Designing a minibinder against Cyclin-A2

Cyclin-A2 drives the cell cycle by activating cyclin-dependent kinases. The site of interest is a largely helical surface with adjoining loops, and our binder has 66 residues in two helices.

Target sequence: MTIVYSFSFQFLGELSLIDADPYLKYVPSVIAGAAFHLALQTVTGQSWPESLVQKTGYTLESLKPCLLDLQQTYLRAPQHAQQSIREKYKHAKYHGVSLLSPPDTLHA

Starting binder: MSFRKILRKADRKNRKAKKKVKKAKKKGDGSEEVRRIIRIAEKIMKSNLIKVMKKFFKVMKEYIKN

Backbone model:
């Protein structure tokens, strides 16, 4: 379970590196928080727990602009011109996490 | 160093690199030096994000087992 979260988290972070727009707007701690929540929701359906708010200083609301951008990146990834990241994370080594269904609704 | 301080330090490094890109683009006449400055800053921002994500997951994985 934890390894699948880790690979999904890594996959989403790498997707944010492909396109400078919109991710140039965000500091890396915000991108990491958004990717972590989106991975958690993708794998388990859970939302950002209160313990993470305390640890990071970020609420789900504060991450929401970056979360929305990342959700769109995730949903549109199969149609992106660059597929190398999706192909990497399709391998059994990464538990095929790029094949998981992106959430089409974000928990807030 | 505390986790929040690690995040703040990485965020400051990222903002500094972004300022260099903005400054280079304002002066930008398409010179090789301007393109090189932008490329270096973008590499720093990408490497910095990867480092932040690794530390972020290492710390935060303890809080998803509840």
């Amino acid at each position: 379970m934890t390894i699948v979260y880790s690979f999904s988290f890594q996959f989403l972070g790498e997707l944010s590196l492909i396109d400078a727009d919109p991710y140039l707007k965000y500091v890396p701690s915000v991108i990491a928080g958004a990717a972590f929540h989106l991975a958690l929701q993708t794998v388990t359906g859970q939302s950002w727990p209160e313990s993470l708010v305390q640890k990071t200083g970020y609420t789900l609301e504060s991450l929401k602009p970056c979360l929305l951008d990342l959700q769109q990146t995730y949903l549109r990834a199969p149609q992106h011109a660059q597929q190398s990241i999706r192909e990497k994370y399709k391998h059994a080594k990464y538990h095929g996490v790029s094949l998981l269904s992106p959430p089409d609704t974000l928990h807030a | 160093m505390s986790f929040r301080k690690i995040l703040r330090k990485a965020d400051r490094k990222n903002r500094k690199a972004k300022k260099k890109v903005k400054k280079a683009k304002k002066k930008g006449d398409g010179s090789e030096e301007v393109r090189r400055i932008i490329r270096i800053a973008e590499k720093i921002m990408k490497s910095n994000l990867i480092k932040v994500m690794k530390k972020f997951f290492k710390v935060m994985k303890e809080y998803i087992k509840n």

Every structure here is predicted, and every verdict on binding is computed from those structures rather than measured. Substitutions are always in the binder, and each variant is built on and compared with the running best.

1. Binder Asp11 touches target Val27 and hydrogen-bonds to Ser29, including its backbone. How would you rate D11A: helpful, harmful or neutral? Harmful, by prediction. Alanine still meets Val27 but has no polar group for Ser29, and the lost hydrogen bonds probably explain the decline.

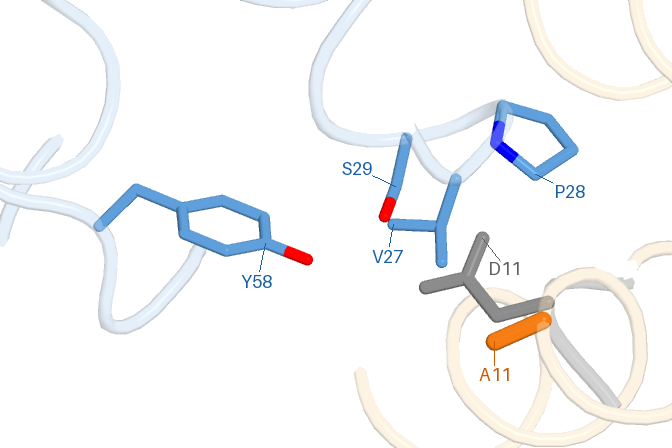
D11A beside target Val27, Pro28 and Ser29, with the old side chain gray, the new one orange and target residues blue. Throughout, dashed lines are the polar contacts of just the one model drawn; the discussion ignores those that don't recur across predictions.

2. Binder Arg4 hydrogen-bonds to the backbone of target Gln54 and Lys55, while binder Phe56 nestles among target Phe9, Ala32, Gly33, Phe36, Trp48 and Thr56. Does R4V/F56I compromise binding? Yes, severely in the model. Valine makes no lasting contact, and isoleucine reaches only Phe9, Ala32 and Phe36. Either loss could be responsible.

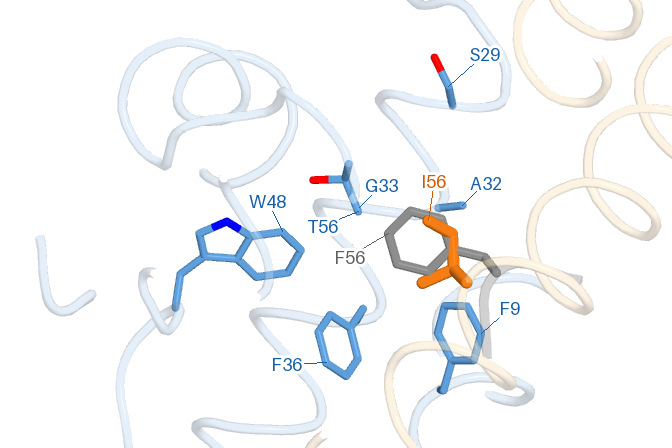
F56I among target Phe9, Ala32, Phe36 and Trp48.

3. Binder Val59 rests against target Lys55. Would you regret ordering V59I? Probably, since predicted binding gets worse. Isoleucine keeps that contact while nearby packing shifts, leaving no clear explanation.

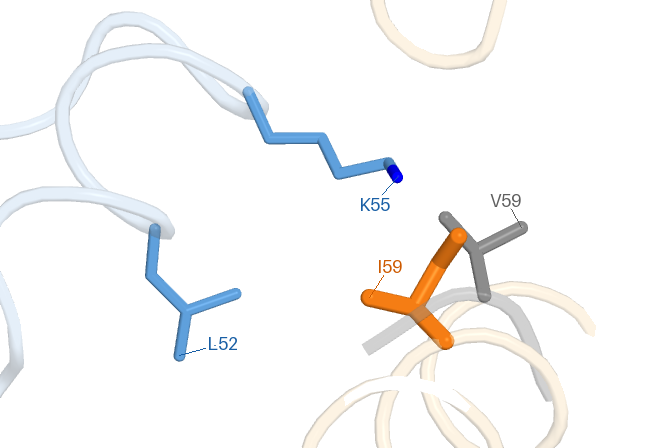
V59I beside target Leu52 and Lys55.

4. Binder Ala10 and Arg15 graze target Pro28 and Val27, Phe56 fills its pocket, and Tyr63 meets target Ser51, Leu52 and Lys55. Is A10S/R15L/F56M/Y63W stronger or weaker than the running best? Predicted weaker. Serine and leucine make no stable contact, methionine retains only Phe9 and Ala32, and tryptophan moves to target Leu40 and Pro49. The emptier pocket is one plausible cause.

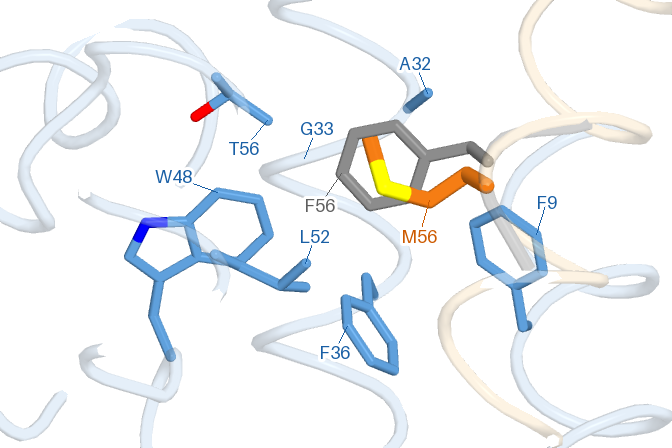
F56M among target Phe9, Ala32, Phe36 and Trp48.

5. Binder Arg4 and Asp11 supply hydrogen bonds, Val52 touches target Pro28, and Phe57 lies against target Thr2, Tyr5, Ser6, Phe9 and Phe36. Could R4K/D11H/V52A/F57L boost affinity? No, it likely reduces it sharply. The model cannot place this binder reliably, so we have no contacts with which to assign blame.

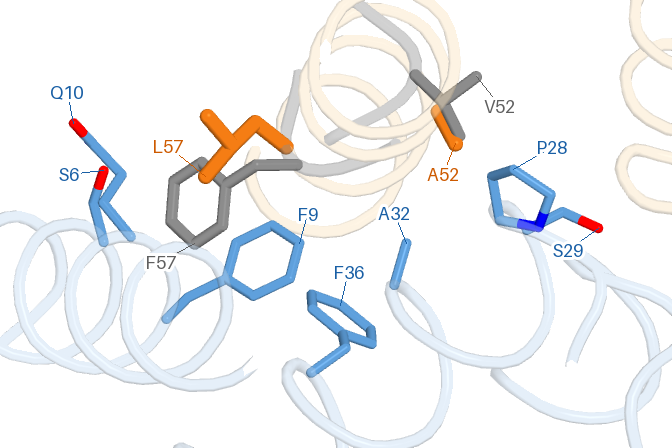
F57L and V52A with target Ser6, Phe9, Gln10 and Pro28.

6. Binder Lys18 hydrogen-bonds to the backbone of target Leu24 and Tyr26, and binder Asn48 brushes Pro28. Taking in Arg4 and the pocket residue Phe56 too, does R4S/K18I/N48H/F56V help, hurt or do neither? It hurts predicted binding badly. No trustworthy complex emerges, though changing Arg4 and Phe56 together echoes variant 2.

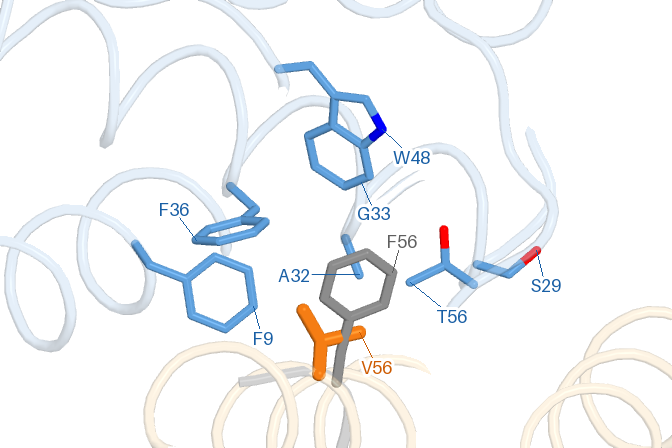
F56V with target Phe9, Ala32, Phe36 and Trp48.

7. Binder Leu49 touches target Leu17, Pro28 and Ile31, while binder Phe56, Phe57 and Ile64 gather around target Phe36. Is binding compromised by L49F/F56L/F57M/I64Q? Yes, according to the prediction. The new Phe49 adds target Gly13 and Ala32, and Gln64 hydrogen-bonds to target Thr2, but binder Leu56, Met57 and Gln64 all miss Phe36. Thinner packing there may outweigh the gains.

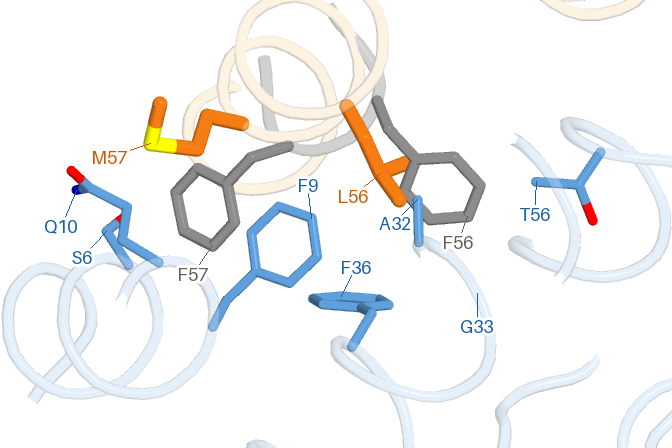
F56L and F57M near target Phe9, Gln10, Ala32 and Phe36.

8. Binder Phe57 and Ile64 both touch target Tyr5 and Phe36. Is F57L/I64M an order you would regret? Not really, as predicted binding holds level. Leucine meets target Ser6, Phe9 and Gln10, and methionine meets Thr2 and Tyr5, so other hydrophobic side chains seem acceptable here. Our running best is still the starting binder.

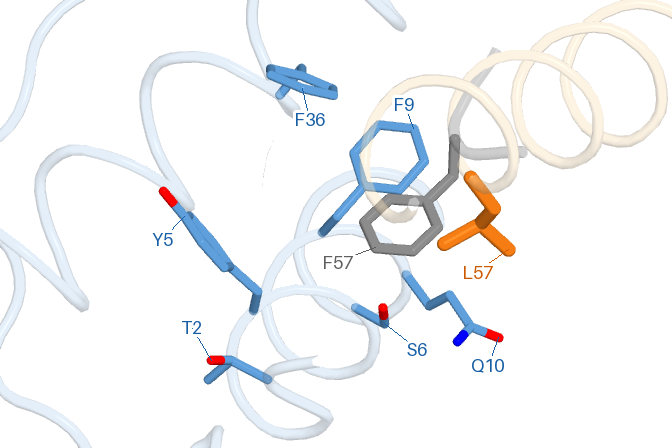
F57L near target Tyr5, Ser6, Phe9 and Gln10.

9. Binder Asn14 sits against target Pro28. Does N14V make a stronger or weaker binder? Stronger, by prediction, and it becomes the running best. Valine keeps the contact, and its hydrocarbon side chain probably suits the proline ring better than an amide does. Elsewhere, binder Glu42 gains target Ala20, and Phe57 leaves Thr2, Tyr5 and Phe36.

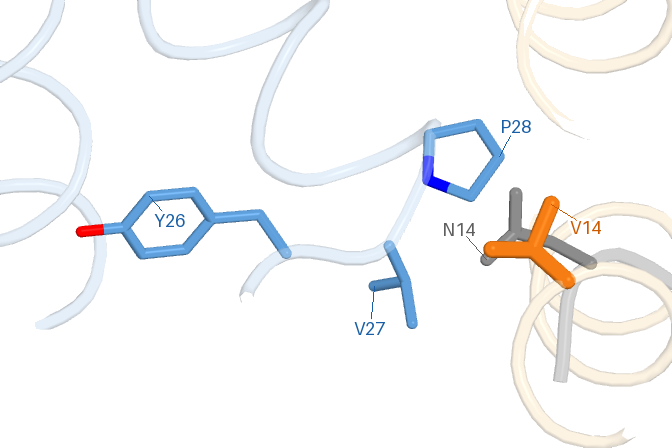
N14V beside target Tyr26, Val27 and Pro28.

10. Binder Lys18 now hydrogen-bonds to the backbone of target Leu24 and Lys25, and binder Ile64 touches Thr2 and Tyr5. Could K18V/I64F raise affinity? Yes, it likely does, and both substitutions carry forward. Valine gives up the hydrogen bonds but stays on Leu24, while phenylalanine adds target Leu40. Better nonpolar packing at either position could explain the gain.

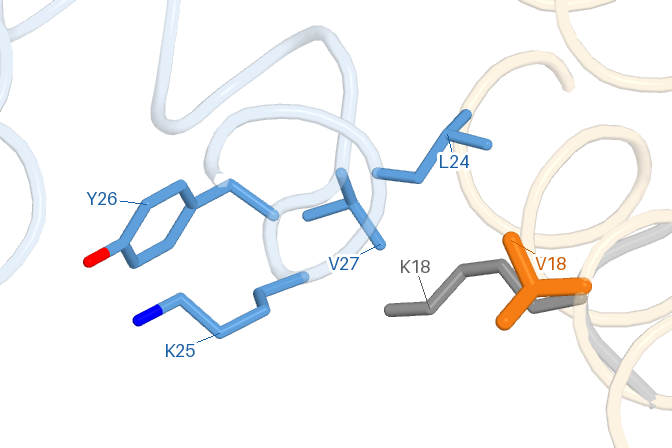
K18V beside target Leu24, Lys25 and Tyr26.

11. Binder Arg4 and Phe56 still hold their backbone and pocket sites, Glu42 touches target Ala20, and Asn48 skims Pro28. Is R4E/E42K/N48D/F56L helpful, harmful or neutral? Very harmful, in the model. Positions 42 and 48 keep their contacts, but glutamate cannot donate arginine's hydrogen bonds, and leucine loses target Gly33 and Trp48 while gaining Tyr58. Suspicion again falls on positions 4 and 56.

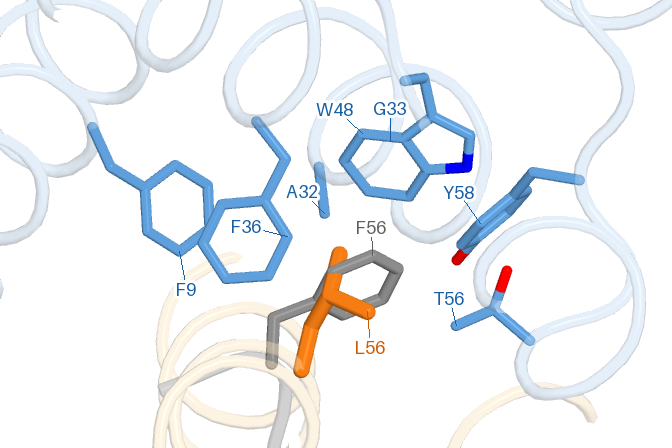
F56L among target Phe9, Phe36, Trp48 and Tyr58.

12. Binder Asp11 hydrogen-bonds to target Ser29, Lys19 has no regular partner, Glu42 touches target Ala20, and Phe57 meets Ser6, Phe9 and Gln10. Does D11N/K19R/E42K/F57L compromise binding? No, it strengthens predicted binding and becomes the running best. Asparagine and leucine preserve the old contacts, arginine stays free, and lysine adds a hydrogen bond to the backbone of target Ile18. That bond may help, but no substitution is isolated.

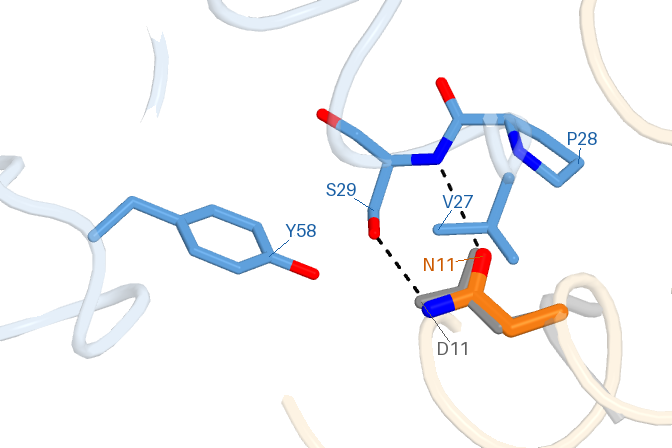
D11N beside target Val27, Pro28 and Ser29.

13. Binder Val52 leans on target Pro28. Would ordering V52H bring regret? Probably, because predicted binding falls steeply. Histidine touches both Pro28 and Ser29, but binder Phe3 leaves target Lys55 and Arg4 loses its backbone hydrogen bonds. The bulkier ring may pry the first helix out of position.

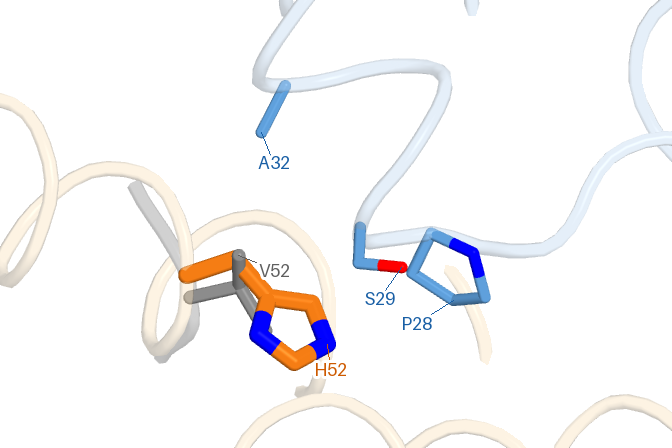
V52H near target Pro28, Ser29 and Ala32.

14. Binder Lys46 touches target Leu17, while Ile50 has no consistent contact. Is K46A/I50R stronger or weaker than the running best? Neither, as it is predicted about on par, and it is not kept. Alanine still meets Leu17, and arginine forms a salt bridge with target Glu14, apparently for no net benefit.

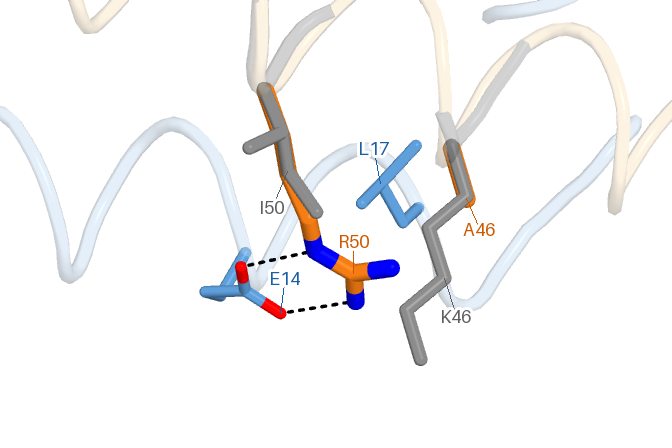
K46A and I50R near target Glu14 and Leu17.

15. Could I50R alone, replacing that same unengaged isoleucine, boost affinity? No, it likely stays level. This time arginine finds no lasting partner, suggesting that the salt bridge is not dependable.

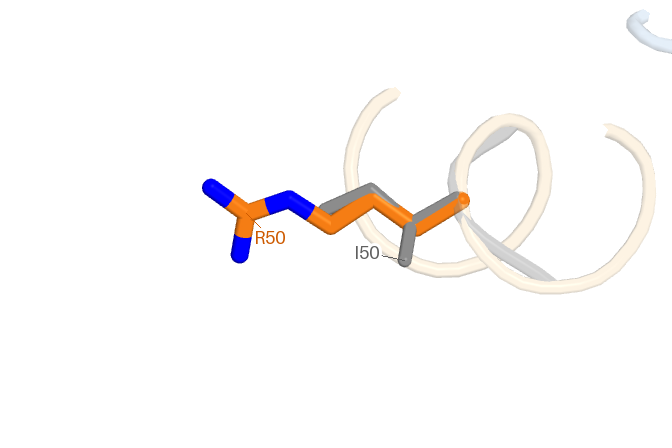
I50R, with no target residue close enough to draw.

16. Binder Ala41 touches target Leu24, and Met60 lies against target Tyr5 and Phe36. How does A41R/M60E rate: a help, a harm or neither? A predicted harm. Both keep their neighbors, but binder Lys42 loses Ile18 and Ala20, and Met45 loses Leu24. Glutamate may be costly to bury against aromatic rings, or arginine may crowd the Leu24 region.

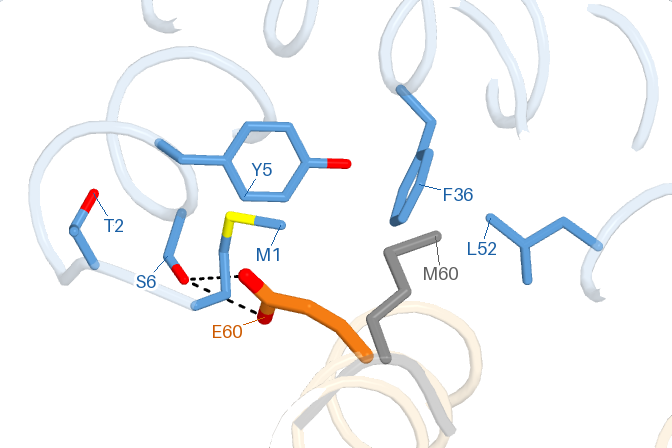
M60E near target Tyr5, Phe36 and Leu52.

17. Binder Ser31 makes no sustained contact with the target. Does S31K compromise binding? No, predicted binding is intact. Lysine also stays clear, which presumably explains the indifference.

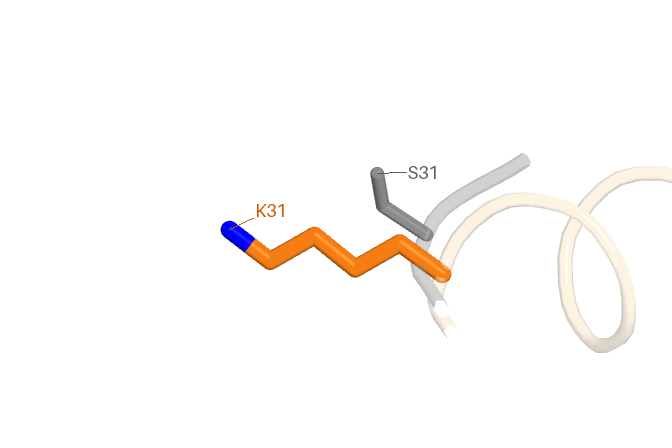
S31K, with no target residue within drawing range.

18. Binder Ile38 only grazes target Ala20 and Leu24. Would you regret I38T? Not really, since modelled binding is about unchanged. Threonine grazes the same residues, and although binder Ala41 loses Leu24, this edge seems tolerant.

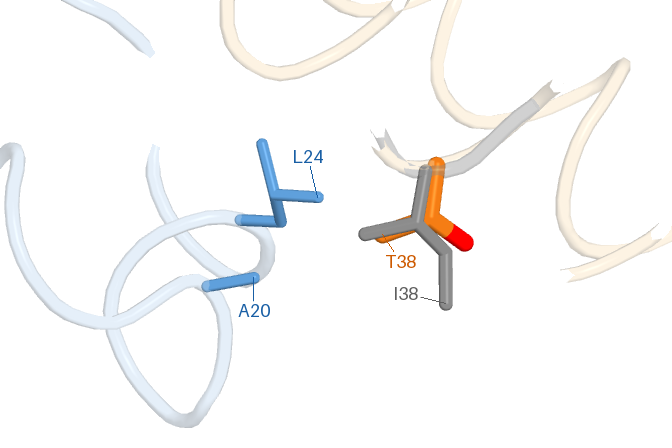
I38T near target Ala20 and Leu24.

19. Binder Tyr63 now touches only target Ser51. Is Y63E stronger or weaker than the running best? Neither, by prediction. Glutamate just brushes Ser51, suggesting that the ring contributes little at this stage.

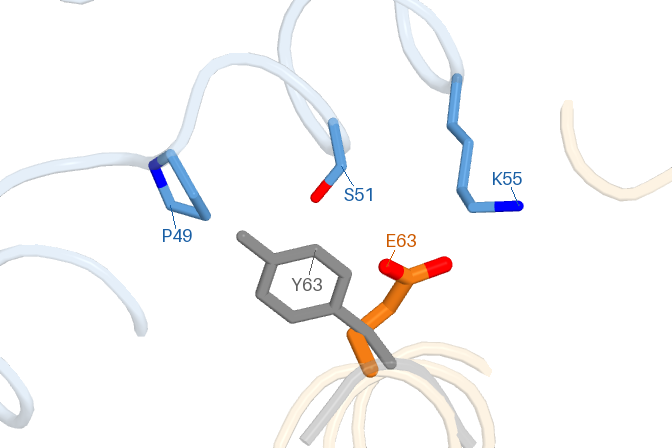
Y63E near target Pro49, Ser51 and Lys55.

The overall best is variant 12, which carries D11N/N14V/K18V/K19R/E42K/F57L/I64F and is predicted to bind far better than the starting binder, with a confidently modelled interface.

Final binder: MSFRKILRKANRKVRKAVRKVKKAKKKGDGSEEVRRIIRIAKKIMKSNLIKVMKKFLKVMKEYFKN

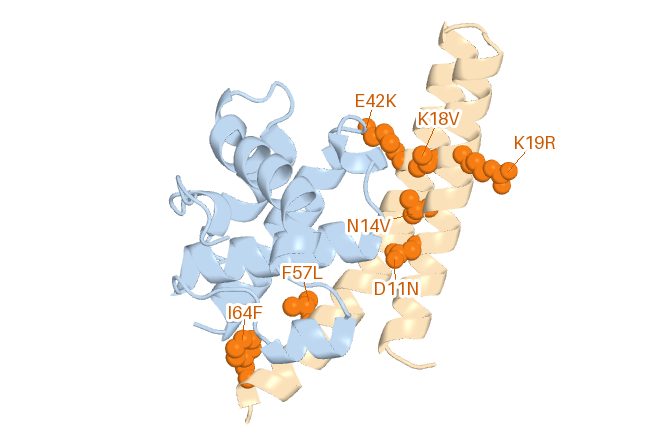
The final complex, with the target pale blue, the binder pale orange and side chains that differ from the start as orange spheres.

So what does this target want? The predictions favor a hydrophobic binder face, with Leu49, Met53, Phe56, Leu57 and Met60 covering the target from Pro28 and Leu17 across to Phe9 and Phe36. Binder position 56 appears to need its aromatic ring, since every variant replacing it fares worse, though none changes it alone. Valine suits binder positions 14 and 52 against target Pro28, and position 59 beside Lys55. Val18 and Phe64 arrive together, and Phe64 has no steady contact in the final model, so their separate worth is uncertain.

The predictions also favor polar anchors: binder Arg4 on the backbone of target Gln54 and Lys55, aspartate or asparagine at binder position 11 for target Ser29, and possibly Lys42 for the Ile18 backbone. Every large predicted drop involves replacing Arg4 or losing its hydrogen bonds. Avoid that, along with alanine at 11, histidine at 52, isoleucine at 59, and new charges at 41 and 60 together. Binder positions 31, 38, 50 and 63 accept the substitutions tried on the improved design, with no predicted gain.